# A minibinder on the surface of a short chain dehydrogenase

The binder covers a long, largely nonpolar surface of a bacterial short chain dehydrogenase. Target strands offer backbone hydrogen bonds, and the helices around them present alanines, valines and a few aromatic and charged side chains. The 69-residue minibinder meets this surface with two short strands and two helices.

Target sequence: MKYGVAGEYGRLDVLVNNAAVAAVGTVGDIGTADWRQVMSVVADGTFFMSRAALPHLRAVGGNIVNVGSVSGLGGDWGLAAYNAAKGAVVNLTHAMALDHGAEGVRVNAVHPSLTATEMATPVVESETAMAAFRQRIPMQRAAEPEEVADVIAFLASADARFVNGVQIPVDGGLRASSGQPRMF

Starting binder: MIIELDTEALAEVIMERLVDLLDDGKPPAVNDATEPWEDDPLELLENLVEGIRRYLRVREEYLARKRAQ

Predicted structure:
Amino acid sequence: MKYGVAGEYGRLDVLVNNAAVAAVGTVGDIGTADWRQVMSVVADGTFFMSRAALPHLRAVGGNIVNVGSVSGLGGDWGLAAYNAAKGAVVNLTHAMALDHGAEGVRVNAVHPSLTATEMATPVVESETAMAAFRQRIPMQRAAEPEEVADVIAFLASADARFVNGVQIPVDGGLRASSGQPRMF
Amino acid sequence: MIIELDTEALAEVIMERLVDLLDDGKPPAVNDATEPWEDDPLELLENLVEGIRRYLRVREEYLARKRAQ
Repeated sequence: MKYGVAGEYGRLDVLVNNAAVAAVGTVGDIGTADWRQVMSVVADGTFFMSRAALPHLRAVGGNIVNVGSVSGLGGDWGLAAYNAAKGAVVNLTHAMALDHGAEGVRVNAVHPSLTATEMATPVVESETAMAAFRQRIPMQRAAEPEEVADVIAFLASADARFVNGVQIPVDGGLRASSGQPRMF
Repeated sequence: MIIELDTEALAEVIMERLVDLLDDGKPPAVNDATEPWEDDPLELLENLVEGIRRYLRVREEYLARKRAQ
């Protein structure tokens, strides 16, 4: 690797950390191997790629956008490893924003909820599943991937030049709820 | 049970939006891994470079589609 980032491309201005995998299970159910895989892909992956990118981002006043999840901001039934790993992304975003802000590097996160990717098709096409999600999502639908990408691109752009350390849900209002069922 | 997420498809959409909003001379890298990591500095640097190369390929394809429309 004779030329690296600086040699071949001259600069790196943005790192987007979108590494993810999940495991179904409670703390009582998840095996060690599945736990380690989720933590490694998500938490370690965000850490390792950010550490590798920082010297290059620092050189140009670049930024990091982490793709978290509403599952990093709150818990879900049966997703203990995913909740833990995405929670690590939340607070690693805070730590990096604090540590590297004086170096001219911004670090922010977006937190999608249900997003209409191909993998989500069984959920999005299920009347029962979507009725449950509509009880929690004021905007009454899954986000399109483009709607998540738009927020990431804003954070990566010069329009966000004084935005650092934020956690932005892209969730149609899901996180605005107290968690109480709809009473009215 | 491990559930793999569709990070590659989302990463391509993210890269296309970055083409629309970022200056041509300011390439991003998108980390869309679904496999465990090794703490090997040479592999990590190569992953970062490959992230940039992938963005540039997506950018070329995306801009070509826009010109054809």

All structures and binding effects here are model predictions, and experiments might show otherwise. Each mutant is made from the best design so far, called the template, and compared with it.

## 1. A29D

What A29D does to predicted binding is weaken it greatly. Ala29, in the binder's second strand, makes backbone hydrogen bonds with target Val14 and Val16. With aspartate, the binder has no reliable placement, perhaps because a charge is costly to bury beside this nonpolar strand.

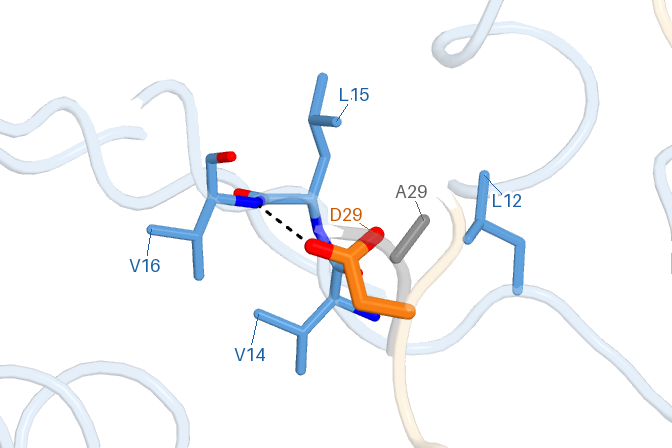
A29D near target Leu12, Val14, Leu15 and Val16, with the old side chain gray, the new one orange and target residues blue. Only one of the repeated predictions is pictured each time, with dashes for its possible hydrogen bonds; only those that persist from model to model count as bonds in the text.

## 2. E4I

In terms of predicted binding, E4I makes the binder far inferior to the template. Glu4, in a binder loop, only grazes target Val21 and Met119, yet the mutant cannot be placed with confidence. Such light contacts do not explain the loss.

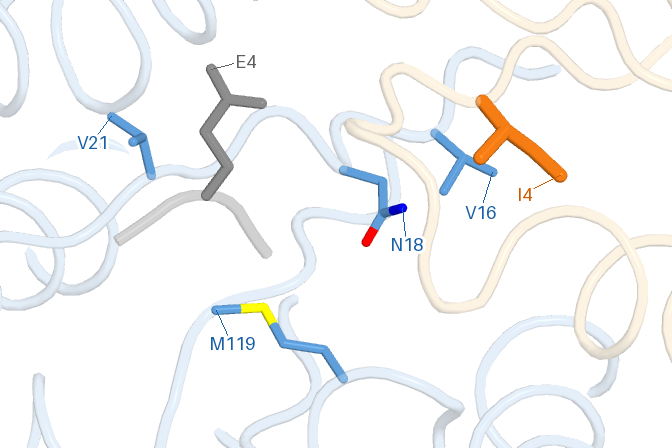
E4I overlaid on the template's pose, with target Val16, Asn18, Val21 and Met119.

## 3. D6Y

Once D6Y is made, the modelled interaction is about as strong as in the template. The binder's loop residue Asp6 rests against target Thr117 and Met119, near the like charge of Glu118. Tyrosine removes that repulsion but makes only glancing contacts, and binder Ala33 loses a backbone bond, so the effects may cancel.

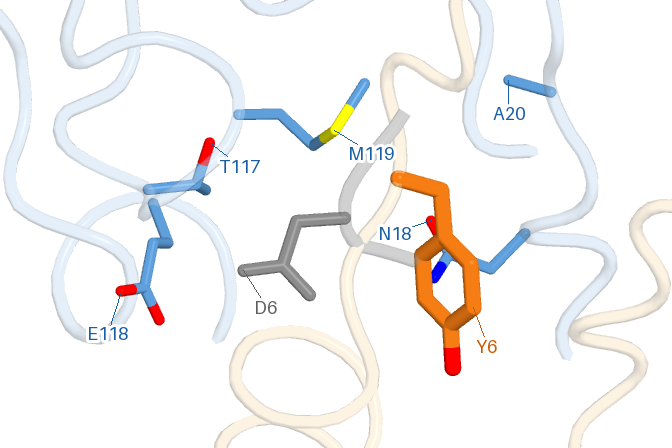
D6Y beside target Thr117, Glu118 and Met119.

## 4. A29R

The expected effect of A29R is much weaker binding. The pairing of binder Ala29 with target Val14 and Val16 again gives way to an uncertain placement. Both charges fare badly, which suggests that the sign of the charge is not the issue.

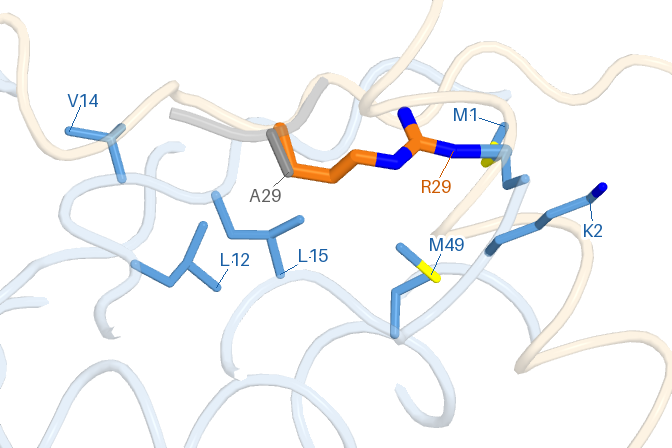
A29R among target Leu12, Val14, Leu15 and Met49.

## 5. I3Y

As a binder, the I3Y mutant is predicted to be on par with the template. Ile3, in the binder's first strand, lies against target Ala22 and Val24. Tyrosine gives up the packing with Ala22 but keeps the backbone bond to it and the contact with Val24, which seems to suffice.

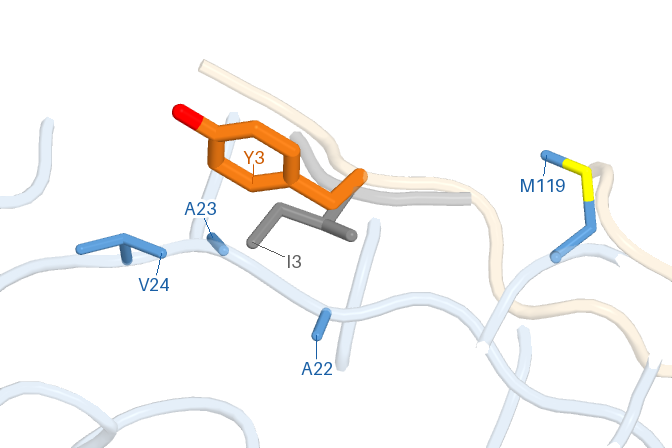
I3Y beside target Ala22, Ala23 and Val24.

## 6. A29W

Once A29W is made, the computed interaction is undermined. Tryptophan costs less than either charged residue, but it too leaves no dependable pairing with target Val14 and Val16. In this template, the position appears to prefer a side chain both small and neutral.

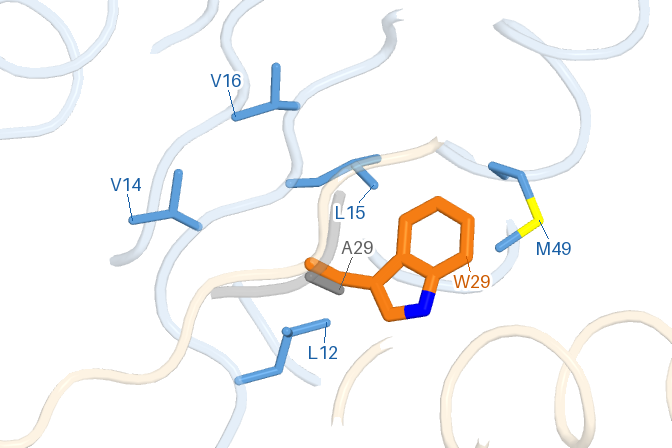
A29W with target Leu12, Val14, Val16 and Met49.

## 7. D32V

What D32V does to predicted binding is strengthen it, and the mutant becomes the template. Asp32, in the binder's second strand, only brushes target Asn18 and Ala19, and valine finds no lasting partner, so direct contacts do not explain the gain. Valine's preference for strands may help, although neighbouring binder residues Asn31 and Ala33 lose hydrogen bonds.

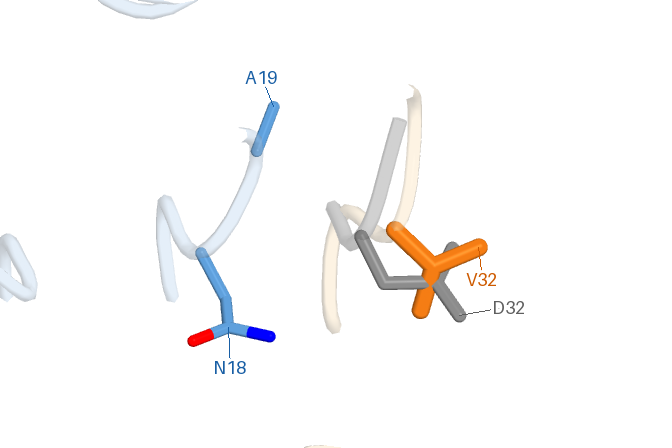
D32V near target Asn18 and Ala19.

## 8. N31V and L45E

Together, N31V and L45E are expected to make the binder superior to the template, and both are carried forward. Binder Asn31 makes backbone bonds with target Val16, Asn18 and Ala19. Val31 pairs instead with Val14 and Val16 and nestles against Leu12 and Leu15, suggesting that the strand has slid along the target.

In the binder's second helix, Leu45 hardly reaches target Val5 and His56. Glu45 sits against Gly4 and forms hydrogen bonds with His56 and the backbone of Val5, something a leucine side chain cannot do. Both changes make chemical sense, but their contributions cannot be separated.

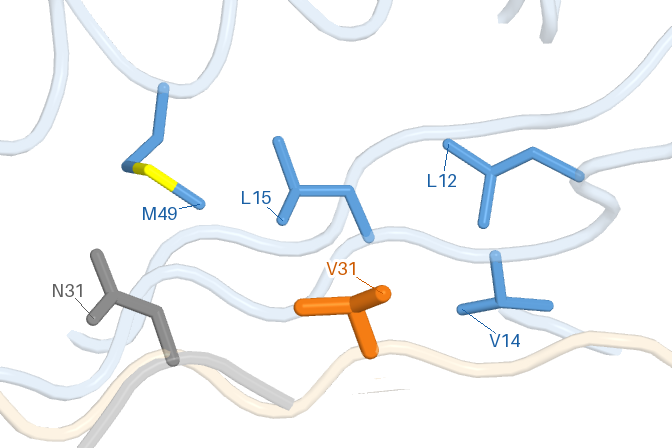
N31V with the old binder overlaid on the new pose, near target Leu12, Val14, Leu15 and Met49.

## 9. W37A

Once W37A is made, the modelled interaction is strengthened, and the edit is kept. The binder's loop residue Trp37, well packed in the starting design, only skims target Phe48 in the current template. Alanine settles against both Phe48 and Met49, probably because a smaller side chain lets the loop approach this helix.

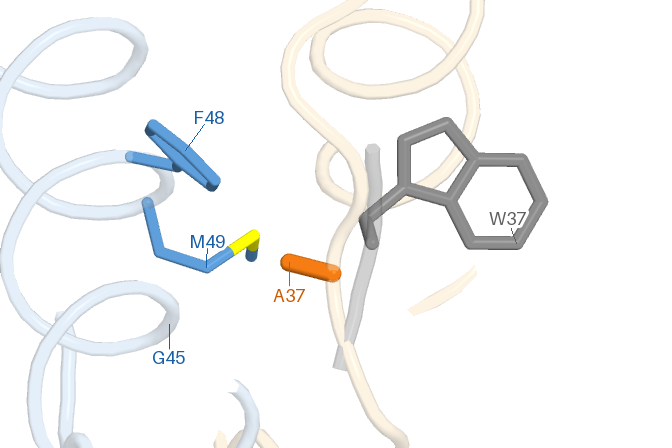
W37A beside target Gly45, Phe48 and Met49.

## 10. I2K and E38S

I2K and E38S leave predicted binding about as it is, and the template stays. Ile2, in the binder's first strand, leans on target Asp34 and Gln37, whereas lysine touches them only lightly. At binder loop position 38, glutamate and serine alike just graze target Phe48. Neither original side chain seems essential.

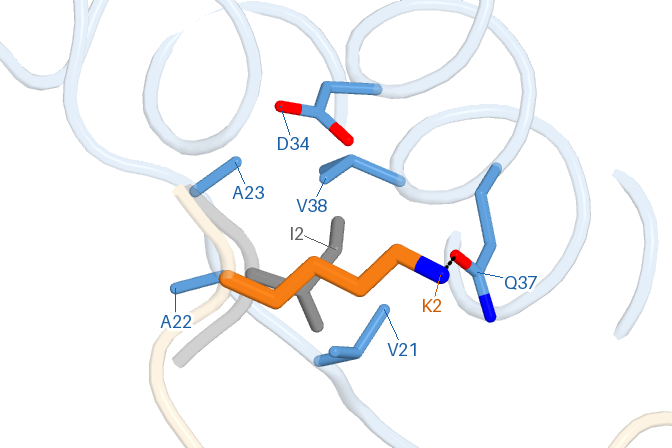
I2K near target Ala22, Ala23, Asp34 and Gln37.

## 11. M1G and A37P

In computed binding, M1G with A37P is on par with the template, and neither edit is retained. Binder Gly1 keeps methionine's backbone bond to target Asp34 but loses the pairing with Val24. Binder Pro37 adds target Gly45 to alanine's contacts with Phe48 and Met49. A small loss and a small gain may offset each other.

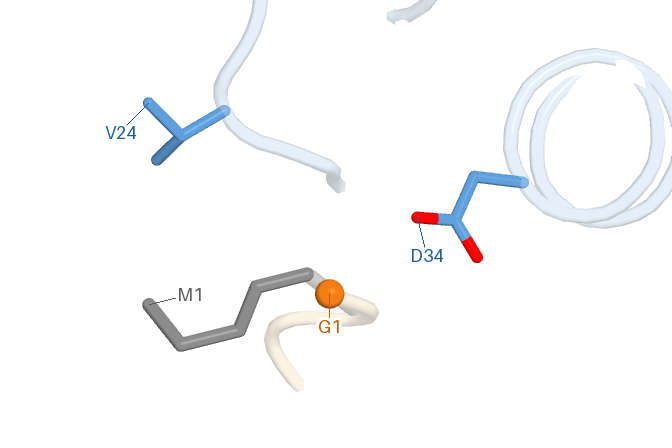
M1G beside target Val24 and Asp34.

## 12. L10M

Once L10M is made, the predicted interaction is strengthened, giving a new template. Leu10, in the binder's first helix, contacts target Pro145 and Val148. The longer, more flexible methionine keeps both and also reaches Thr117, so it probably fills this site better. Binder Asp6 also no longer lies close to the like charge of target Glu118.

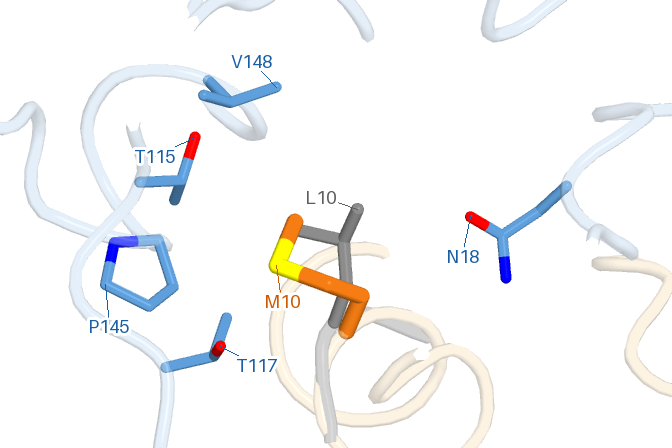
L10M among target Thr117, Pro145 and Val148.

## 13. I14K and L48W

What I14K and L48W do to modelled binding is weaken it greatly. Ile14, in the binder's first helix, rests on target Ala149 and Ile152, while Leu48, in the second, fits among Val5, Met49, Ala52 and Ala53. The mutant has no trustworthy bound arrangement. A buried charge, an oversized ring or both could be responsible.

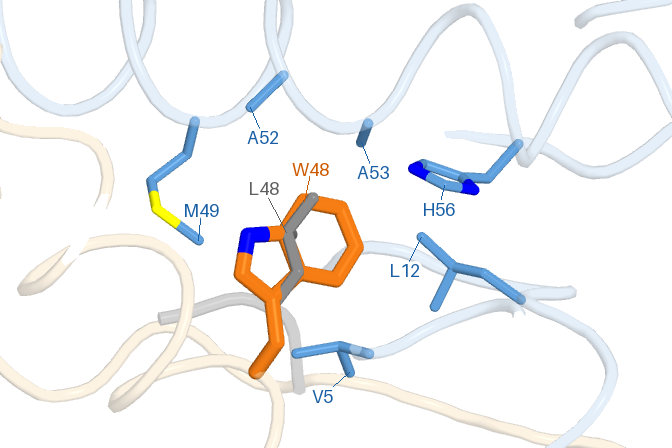
L48W among target Val5, Met49, Ala52 and Ala53.

## 14. T34D

T34D is expected to leave the binder level with the template, and it is not adopted. At this binder loop position, both threonine and aspartate make only faint contact with target Asn18 and Ala19. Nearby, binder Val32 and Ala33 lose contacts with target Asn18 while Ala33 gains one with Met49, apparently an even trade.

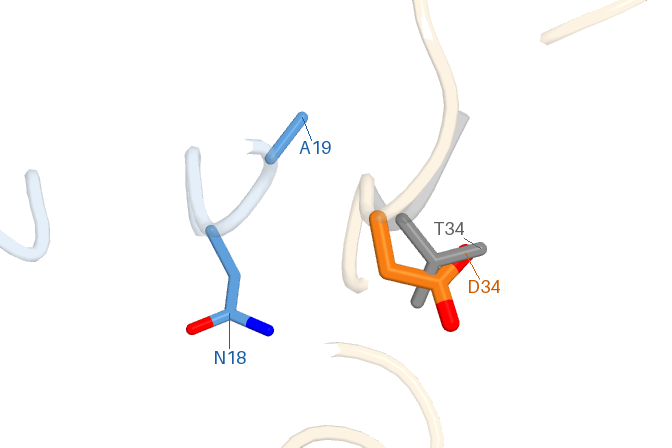
T34D near target Asn18 and Ala19.

## 15. L5K and R53K

Once L5K and R53K are made, the computed interaction is preserved, and the template stands. In a binder loop, Lys5 keeps leucine's contacts with target Ala20 and Val21, plausibly through its hydrocarbon stem, but loses Tyr82. In the second helix, Lys53 gives up arginine's salt bridge with target Glu8. The lost contacts appear dispensable.

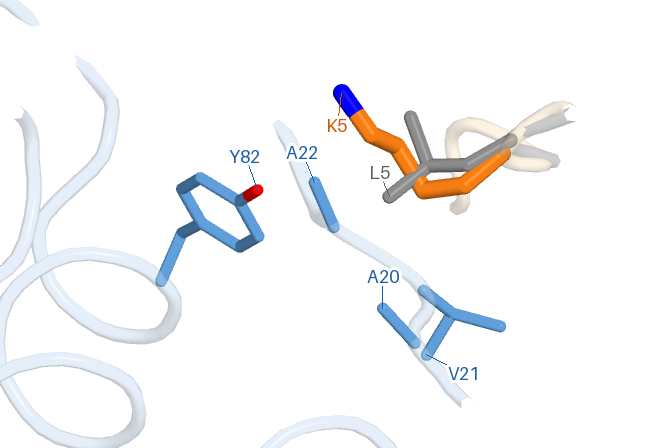
L5K beside target Ala20, Val21 and Tyr82.

## 16. E46R

E46R leaves predicted binding much as it is, so the template is unchanged. Neither glutamate nor arginine has a persistent target partner at this position in the binder's second helix, which probably explains why reversing the charge matters so little.

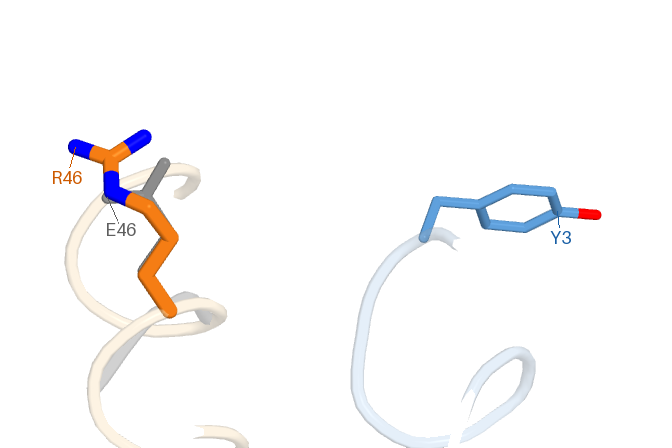
E46R with target Tyr3.

## 17. I52S

In terms of modelled binding, the I52S mutant is on par with the template and does not replace it. Ile52, in the binder's second helix, lies against target Val5, Tyr9 and Leu12. Serine maintains none of these contacts, and binder Glu45 and Leu48 lose their hold on Val5. The contacts do not explain why this costs so little.

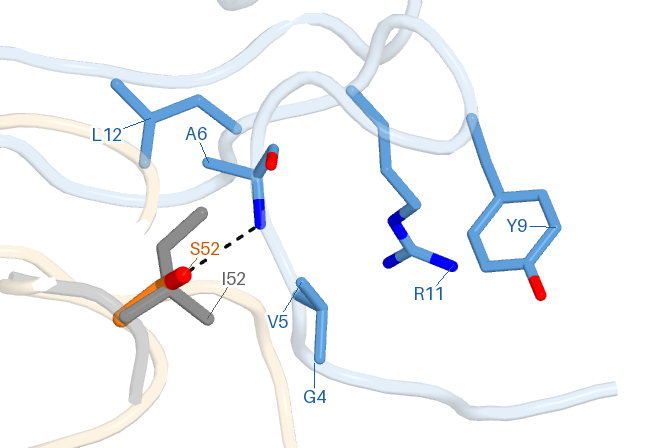
I52S near target Val5, Tyr9 and Leu12.

## 18. L18K

Once L18K is made, the predicted interaction is undermined. Leu18, in the binder's first helix, covers target Ala153, which lysine scarcely meets. Binder Leu21 also loses Ala153, and Leu22 loses Ala156 and Ser157. Despite some new contacts elsewhere, the charge seems to loosen this end of the helix from a mostly nonpolar patch.

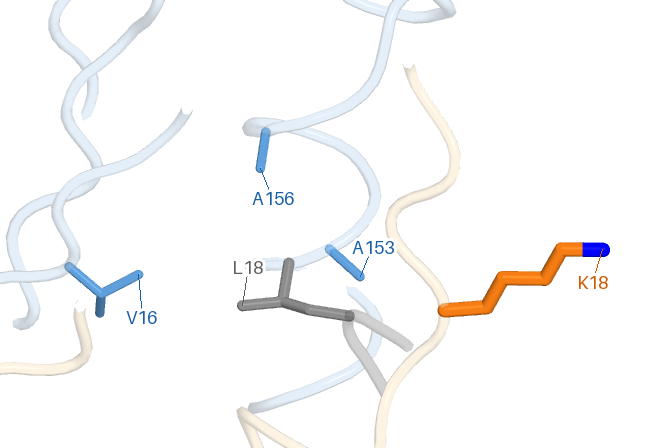
L18K beside target Val16, Ala153 and Ala156.

## The best design and what the target favors

The best design carries N31V, D32V, L45E, W37A and L10M. It is predicted to bind far better than the starting binder, and its interface is modelled with confidence.

Final binder: MIIELDTEAMAEVIMERLVDLLDDGKPPAVVVATEPAEDDPLELEENLVEGIRRYLRVREEYLARKRAQ

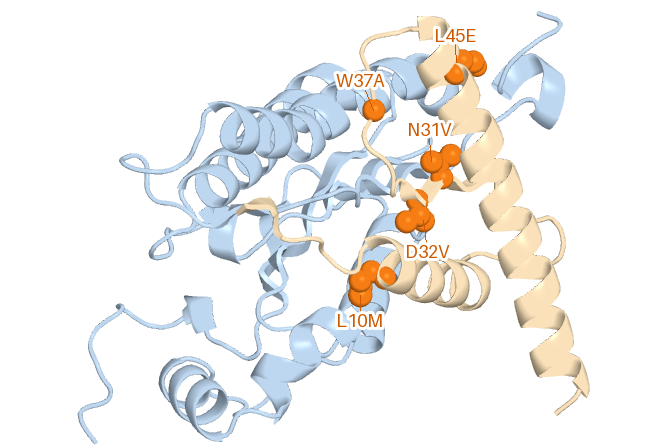
The final complex, with the target pale blue, the binder pale orange and the side chains that differ from the start as orange spheres.

The predictions favor a binder whose second strand, positions 29 to 33, pairs with the target backbone from Asp13 to Ala19. Valine suits binder position 32, and valine at 31 is favored in combination with glutamate at 45, which bonds to target His56. Alanine at 29 outperforms the charged and bulky replacements tried in the starting design.

Around that strand, the predictions favor nonpolar side chains of fitting size: methionine at binder position 10 for target Thr117, Pro145 and Val148, leucine at 18 for Ala153, and a compact residue at 37 for Phe48 and Met49. Binder Ile14 and Leu48 are best kept, though they are tested only together. Positions 1, 2, 3, 5, 6, 34, 38, 46, 52 and 53 tolerate the edits tried. The changes to avoid, on these predictions, are charge or bulk at 29, lysine at 18, lysine at 14 combined with tryptophan at 48, and, for reasons the contacts leave unclear, isoleucine at 4.